# Swapping residues in an antibody Fv against a DUF4160 protein

The target was a DUF4160 domain-containing protein from Cytophagales: MPEVLRTLGYIFFFYSNDHLPIHIHVKGKGGSARYDLEPEIKLTDSKGLKTKELKQIEKLISQRRGQLVAAWHQYFKEKN

The starting Fv, numbered sequentially along each chain, was: VH: EVQLQQSGAEIVRSGASVKLSCAASGFSIYDYQMHWVKQRPEQGLEWIGWIYLKYDASAYAPKFQGKATMTADTSSNTAYLQLSRLTSEDTAVYFCNGVDRSSKGQMGSYWGQGTTLTVSS VL: DVLMTQTPLSLPVSLGDQASISCRSSQSLYIYDGVYALEWYLQKPGQSPKLLIYKASNRYSGVPDRFSGSGSGTDFTLKISRVEAEDLGVYYCFQSIMLEHTFGGGTKLEIK

Backbone model:
Amino acid sequence: MPEVLRTLGYIFFFYSNDHLPIHIHVKGKGGSARYDLEPEIKLTDSKGLKTKELKQIEKLISQRRGQLVAAWHQYFKEKN
Amino acid sequence: EVQLQQSGAEIVRSGASVKLSCAASGFSIYDYQMHWVKQRPEQGLEWIGWIYLKYDASAYAPKFQGKATMTADTSSNTAYLQLSRLTSEDTAVYFCNGVDRSSKGQMGSYWGQGTTLTVSS
Amino acid sequence: DVLMTQTPLSLPVSLGDQASISCRSSQSLYIYDGVYALEWYLQKPGQSPKLLIYKASNRYSGVPDRFSGSGSGTDFTLKISRVEAEDLGVYYCFQSIMLEHTFGGGTKLEIK
Repeated sequence: MPEVLRTLGYIFFFYSNDHLPIHIHVKGKGGSARYDLEPEIKLTDSKGLKTKELKQIEKLISQRRGQLVAAWHQYFKEKN
Repeated sequence: EVQLQQSGAEIVRSGASVKLSCAASGFSIYDYQMHWVKQRPEQGLEWIGWIYLKYDASAYAPKFQGKATMTADTSSNTAYLQLSRLTSEDTAVYFCNGVDRSSKGQMGSYWGQGTTLTVSS
Repeated sequence: DVLMTQTPLSLPVSLGDQASISCRSSQSLYIYDGVYALEWYLQKPGQSPKLLIYKASNRYSGVPDRFSGSGSGTDFTLKISRVEAEDLGVYYCFQSIMLEHTFGGGTKLEIK
């Protein structure tokens, strides 16, 4: 699991490429969440995070979406 | 043949800005992850950032946020590094590095010759 | 930031000796089985850096097989089985696991 970004008390990481669409996992502040990155940023699962925290995380992901997609391809392009 | 040709040495006054160039031939910079690297006299390498036009994305080391701006122009096949508010700490050699990740399992890595920047007081 | 610590800072050798350079990261560089986001570069005097090893253990095209990379997690090693004069210079490890990449401080390989 590459941990690709740490900011504002959150850790953002990928799991191995087990299925599409590309998604990013987040943990921190006593909770966790999962967001799809394509075709749009979409919250798909969460535990232990408040609505305010989920909106903050979505903003952080949105600001870096291109970077995160590029990193995913860099890590996993030759795996399949 | 892949080549990265960087612009010539620059002497620039403290407080000014400079724009360094890295012209590519033998490939399109759209398809390459283009990195910039700083090396101060007798010091190690510092990673500045990468720009990747294919994904419309760039990333910067925190130290260079607000100092460095990376751009690229596909029509001239040239990557640029702009440095602002220059100080003596910006005196260094600046390298560009193009990374090809298009081939499965095989990585391409090509370096420019470096550009010497001297910041005068 | 991921801190990359190289040892030694300077490594004097005789031609034909084996050389071993260590790199330690402050967080894991693991991506998936056998693949790590760790590269080794050589910068010869007056030249641009050149890629030697990527994914911790893969030799870049044209790199002699006397160079080998190994390690896992946070601990990585570059070995040169028989040092030649063309191998002299400064070696850097480099992590690309984070969006923000980091070079190690460098190891100078020099003749004694």

Nothing was tested at the bench; all structures and effects on binding are a model's predictions.

## 1. VL positions 31 and 97

The first step swapped I to L at VL position 31 and I to H at VL position 97. Both isoleucines lay against target P2; I31 also touched Y75 and F76, and I97 made a backbone hydrogen bond to Y75.

Following these swaps, the target was predicted to be bound about as well as before, so neither was kept. VL L31 touched and hydrogen-bonded to target Y75, while H97 bonded to the backbone of E3. New polar contacts may have offset the nonpolar ones lost.

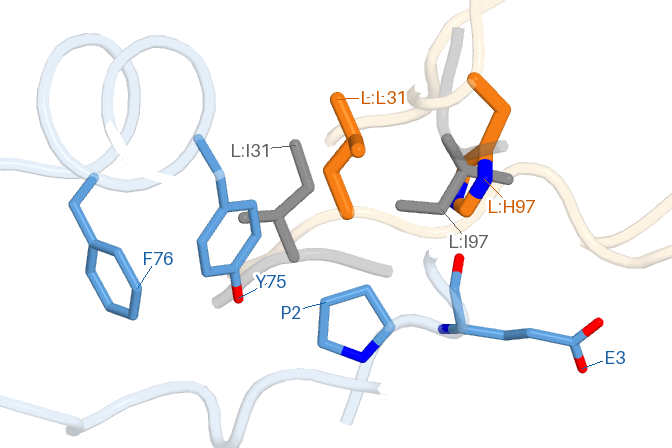
I to L at VL 31 and I to H at VL 97 near target P2, E3, Y75 and F76, with old side chains gray, new ones orange and target residues blue. Dashes in these pictures mark polar contacts in a single prediction; only those that persist from model to model count as bonds in the text.

## 2. VL position 30

Next came Y to L at VL position 30, where the tyrosine only grazed target M1 and P2.

Under this swap, predicted affinity held roughly steady, and the starting design stayed. The leucine still brushed P2, suggesting that the ring had contributed little.

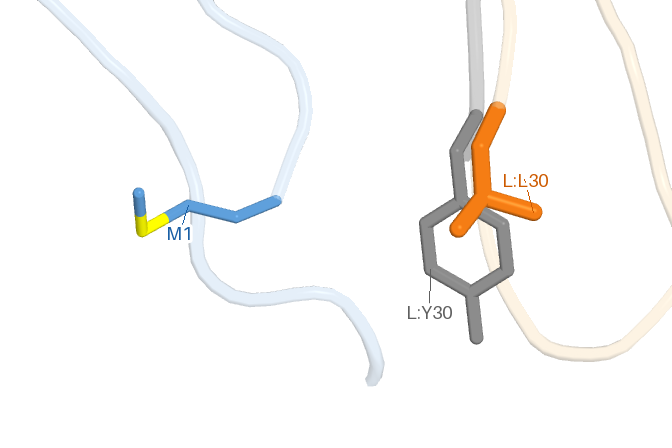
Y to L at VL 30, beside target M1.

## 3. VH position 58 and VL position 32

This step paired S to G at VH position 58 with Y to S at VL position 32. The serine had a backbone hydrogen bond to target Q67, and the tyrosine rested against F76 and K79.

The variant was predicted to be a far worse binder than the best design so far and was dropped. It had no reliable modelled placement. Glycine can loosen a loop and serine covers much less surface than tyrosine, so either could have been responsible.

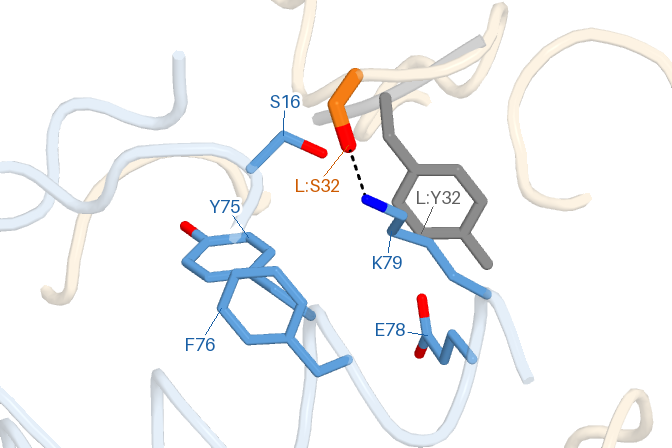
Y to S at VL 32, with target S16, Y75, F76, E78 and K79.

## 4. VL position 30

The tyrosine skimming target M1 and P2 was swapped again, Y to W at VL position 30.

The predicted outcome for engagement of the target was essentially no change, and the tyrosine stayed. The larger ring reached target S16, but this position seemed too peripheral to matter much.

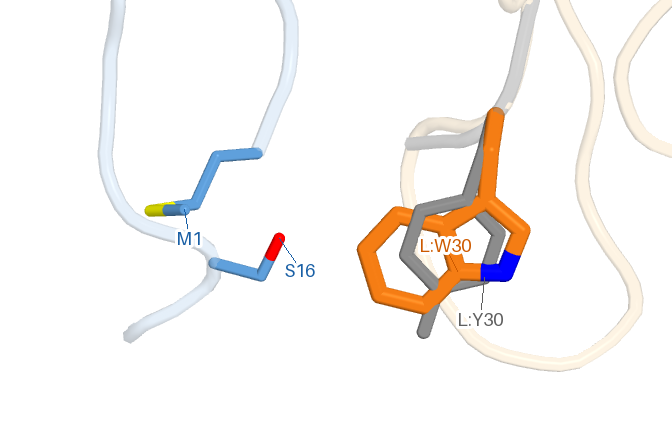
Y to W at VL 30, with target M1 and S16.

## 5. VH position 104

The swap was K to H at VH position 104, in CDR-H3, where the lysine lay against target E78.

Following it, the target was expected to be bound about as well as by the best design so far, which stood. Histidine made no lasting contact, and the backbone hydrogen bonds from VH R101 and S102 to target K77 disappeared. These contacts apparently carried little weight.

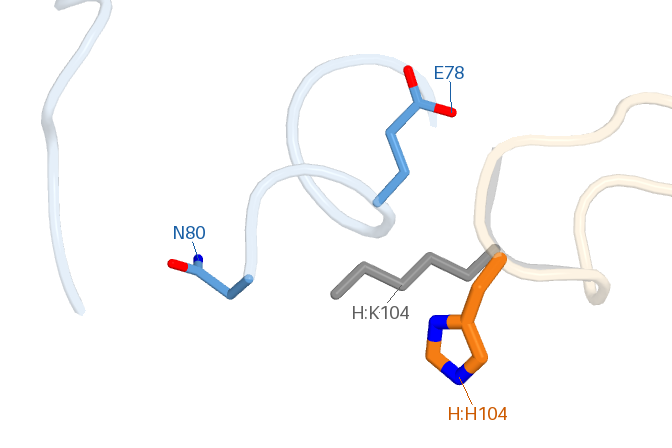
K to H at VH 104, with target E78 and N80.

## 6. VH positions 55 and 58

CDR-H2 took Y to N at VH position 55 and S to Y at VH position 58. Y55 had covered V69, A70 and H73 on a target helix, and S58 had bonded to Q67.

Under these swaps, predicted affinity fell sharply, and both were discarded. The model could not place the variant with confidence. Asparagine may have been too small and polar for that helical patch, or the new tyrosine too bulky.

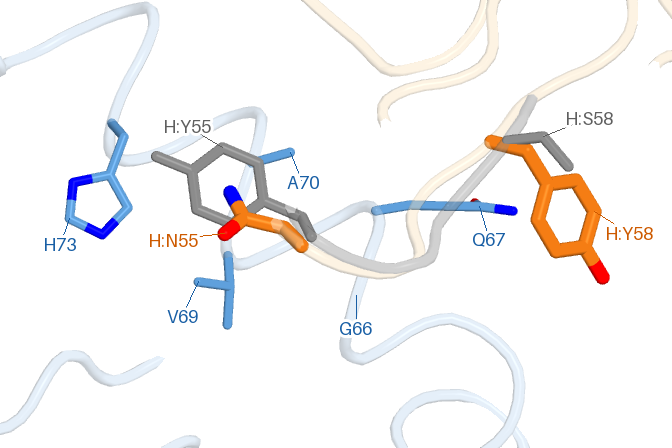
Y to N at VH 55 and S to Y at VH 58, laid onto the earlier design's pose near target G66, Q67, V69, A70 and H73.

## 7. VH positions 58 and 102

This step combined S to R at VH position 58 with S to N at VH position 102. The serines had made backbone hydrogen bonds to target Q67 and K77, respectively.

The variant was computed to be about as good a binder as the best design so far and was not adopted. VH N102 had no stable contact, but R58 kept the Q67 bond. A main-chain bond can survive a change of side chain, which probably explains the tolerance for arginine.

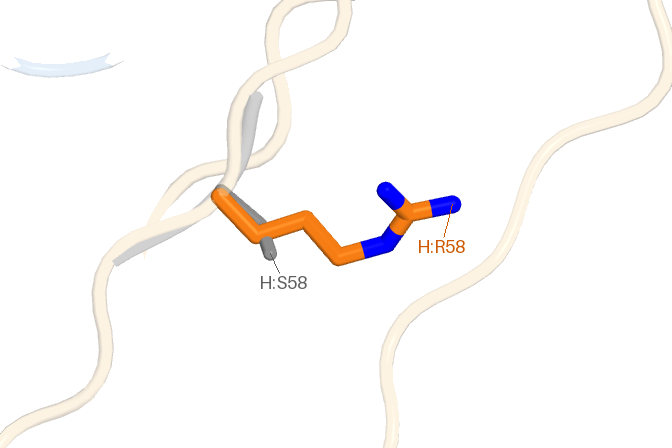
S to R at VH 58, with no target residue near enough to draw.

## 8. VH position 55 and VL position 30

The swaps were Y to L at VH position 55, which covered target V69, A70 and H73, and Y to F at VL position 30, at the fringe near M1 and P2.

The predicted outcome was a large loss, and the pair was rejected. No dependable complex emerged. Since VL 30 had accepted both leucine and tryptophan, suspicion fell on VH 55, where leucine may not replace a broad, flat ring. That swap was never tried alone, however.

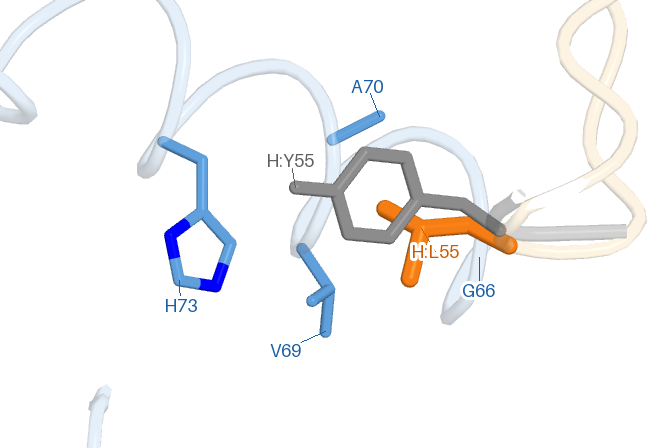
Y to L at VH 55, laid onto the earlier design's pose beside target G66, V69, A70 and H73.

## 9. VL positions 97 and 99

CDR-L3 took I to V at VL position 97 and L to F at VL position 99. I97 had contacted target P2 and Y75. L99 had touched L5 and Q67 and made a backbone-to-backbone hydrogen bond with V4, on a target strand.

Following these swaps, the target was predicted to be bound worse, so neither was kept. The pose shifted. VL V97 held the Y75 bond but lost P2, while F99 touched V4, Q67 and L68 without the backbone pairing. The bulkier ring may have pushed the loop off the strand, though the valine could share the blame.

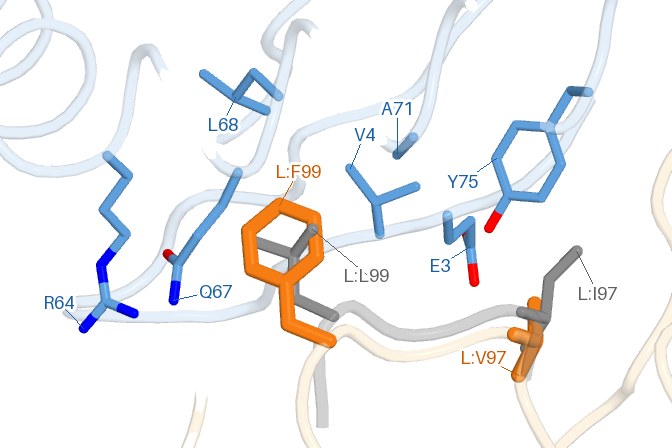
L to F at VL 99 and I to V at VL 97, with target E3, V4, R64, Q67, L68, A71 and Y75.

## 10. VH position 103 and VL position 97

This step introduced acids: S to D at VH position 103, which grazed target K77, and I to E at VL position 97, which contacted P2 and Y75.

Under these swaps, predicted affinity barely moved, and the starting design remained. VH D103 merely brushed target E78. VL E97 preserved the isoleucine's contacts and added a hydrogen bond to the E3 backbone, whose benefit may have been cancelled by the cost of shielding a charge from water.

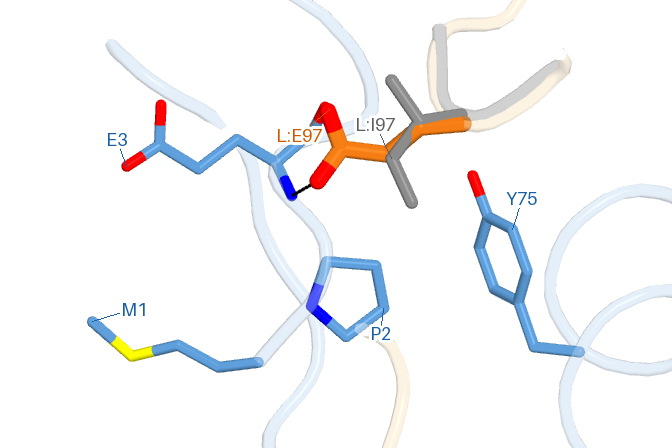
I to E at VL 97, with target M1, P2, E3 and Y75.

## 11. VH position 50 and VL position 32

The swaps were W to M at VH position 50, whose ring lay against target Q67, and Y to L at VL position 32, next to F76 and K79.

The variant was predicted to be a much poorer binder and was set aside. Its position on the target was uncertain. Flexible methionine may have supported Q67 less well than rigid tryptophan, but the two swaps could not be separated.

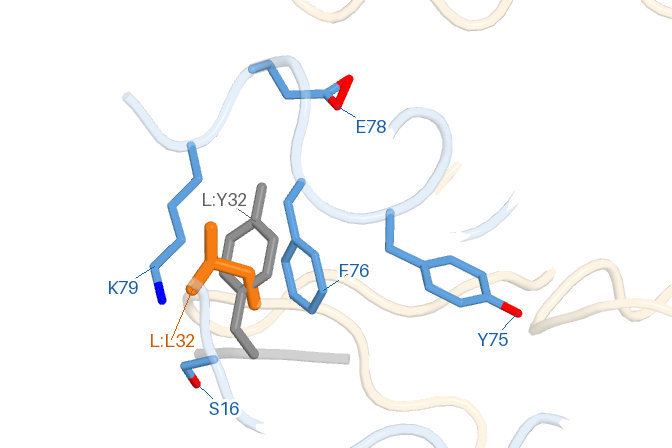
Y to L at VL 32, laid onto the earlier design's pose near target S16, Y75, F76, E78 and K79.

## 12. VL positions 32 and 97

This step made Y to K at VL position 32, beside target F76 and K79, and I to L at VL position 97, beside P2 and Y75.

The predicted outcome was an improvement, and the variant became the best design so far. VL K32 lay against target S16 and F76, so a ring was not essential there. VL L97 kept the old contacts and also nestled against Y75. Lysine's reach or leucine's different branching may have improved the fit.

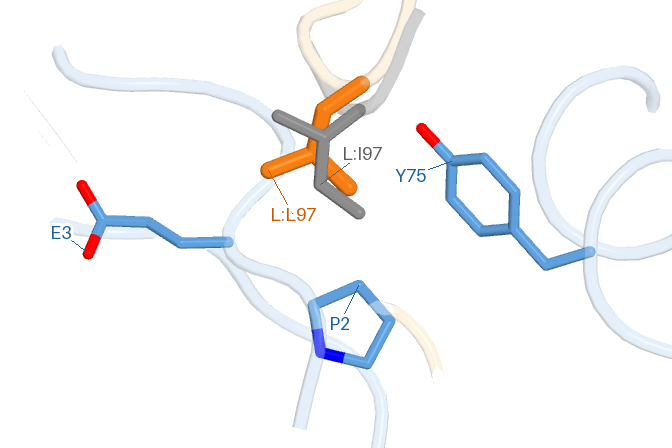
I to L at VL 97, with target P2, E3 and Y75.

## 13. VH position 57 and VL position 97

A to F at VH position 57 came with a reversal, L to I at VL position 97. The alanine had sat against target G66 and Q67, and the leucine against P2 and Y75.

Following these swaps, the target was predicted to be bound far worse than by the best design so far, and both were dropped. No trustworthy pose was found. Isoleucine had been tolerated earlier, so the likelier cause was phenylalanine crowding the helix at G66.

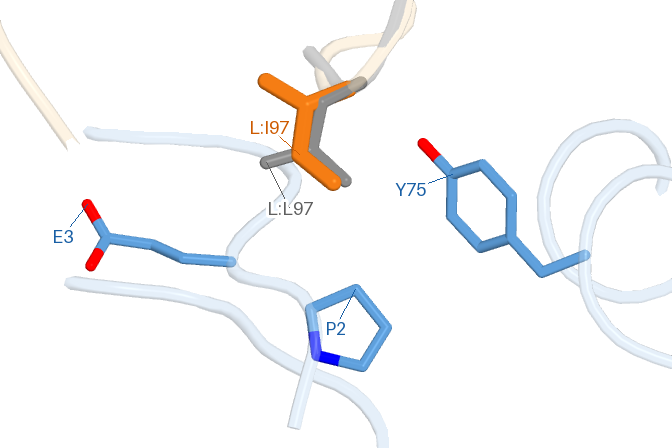
L to I at VL 97, laid onto the earlier design's pose near target P2, E3 and Y75.

## 14. VH position 105

The swap was G to R at VH position 105, which had only fleeting contact with target E78.

Under it, predicted affinity stayed about level, and the glycine was retained. Arginine found no steady partner despite the nearby acid, perhaps because it faced solvent.

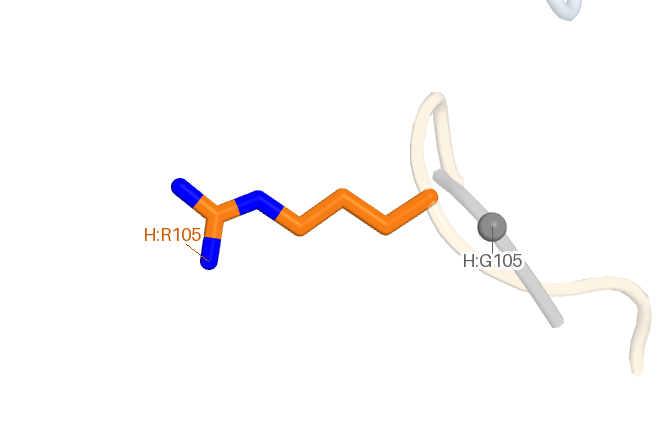
G to R at VH 105, with no target residue near enough to draw.

## 15. VH position 33

In CDR-H1, the swap was Q to A at VH position 33, where the glutamine just reached target Q74.

The variant was predicted to be a better binder than the best design so far and replaced it. Alanine made no persistent contact, but VH R101 gained hydrogen bonds to target Q74 and Y75 and lay against the Y75 side chain. Meanwhile, VL K32 lost target F76 and VL L97 lost Y75. Trimming the glutamine plausibly gave the arginine room to settle.

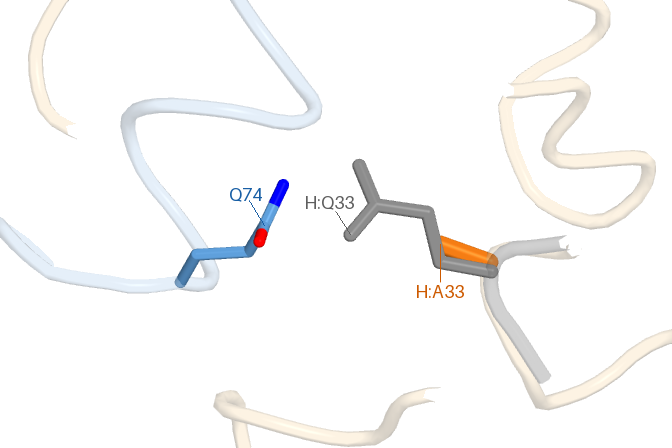
Q to A at VH 33, with target Q74.

## 16. VH position 102 and VL position 99

This step swapped S to T at VH position 102, which grazed target H73 and Q74, and L to I at VL position 99, which paired with the V4 backbone and touched L5, R64, Q67 and L68.

The predicted outcome was an improvement, and both swaps were kept. VH T102 now sat against H73 and Q74. VL I99 retained the V4 bond and Q67 contact but gave up the rest. Threonine's extra methyl may have filled a gap, or isoleucine's preference for extended backbone may have steadied the pairing.

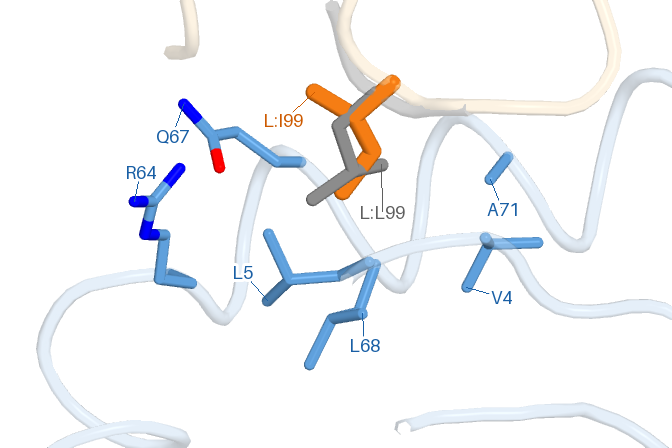
L to I at VL 99, with target V4, L5, R64, Q67, L68 and A71.

## What this target wants from a binder

The best design overall combined the swaps from steps 12, 15 and 16. It had a confidently modelled interface and was predicted to bind far better than the start.

Its sequence was: VH: EVQLQQSGAEIVRSGASVKLSCAASGFSIYDYAMHWVKQRPEQGLEWIGWIYLKYDASAYAPKFQGKATMTADTSSNTAYLQLSRLTSEDTAVYFCNGVDRTSKGQMGSYWGQGTTLTVSS VL: DVLMTQTPLSLPVSLGDQASISCRSSQSLYIKDGVYALEWYLQKPGQSPKLLIYKASNRYSGVPDRFSGSGSGTDFTLKISRVEAEDLGVYYCFQSLMIEHTFGGGTKLEIK

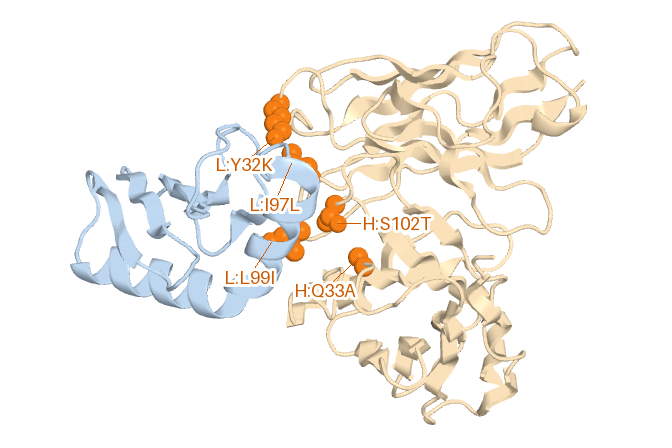
The whole final complex, with the target pale blue, the binder pale orange and side chains that differ from the start as orange spheres.

Along the target's helical stretch from G66 to F76, the predictions favored aromatic cover: VH W50 against Q67, VH Y52 against A70 and Q74, and VH Y55 over V69, A70 and H73. They also favored a small residue at VH 57, facing G66, and a backbone bond from VH 58 to Q67. Target Q74 and Y75 suited the hydrogen bonds of VH R101, with alanine at VH 33 and threonine at VH 102.

At the target's N-terminus, the predictions favored aliphatic side chains: VL L97 against P2 and F76, VL M98 along E3 to L5, and VL I99 pairing with the V4 backbone. VL I31 covered target Y75 and F76, while VL K32 reached S16 and the K77 backbone.

The predictions argued against removing the rings at VH 50 or 55 and against adding rings at VH 57 or VL 99. Glycine or tyrosine at VH 58 and serine or leucine at VL 32 were also suspect, although all these warnings came from paired swaps. Changes at VL 30 and VH 103 to 105 offered no predicted gain.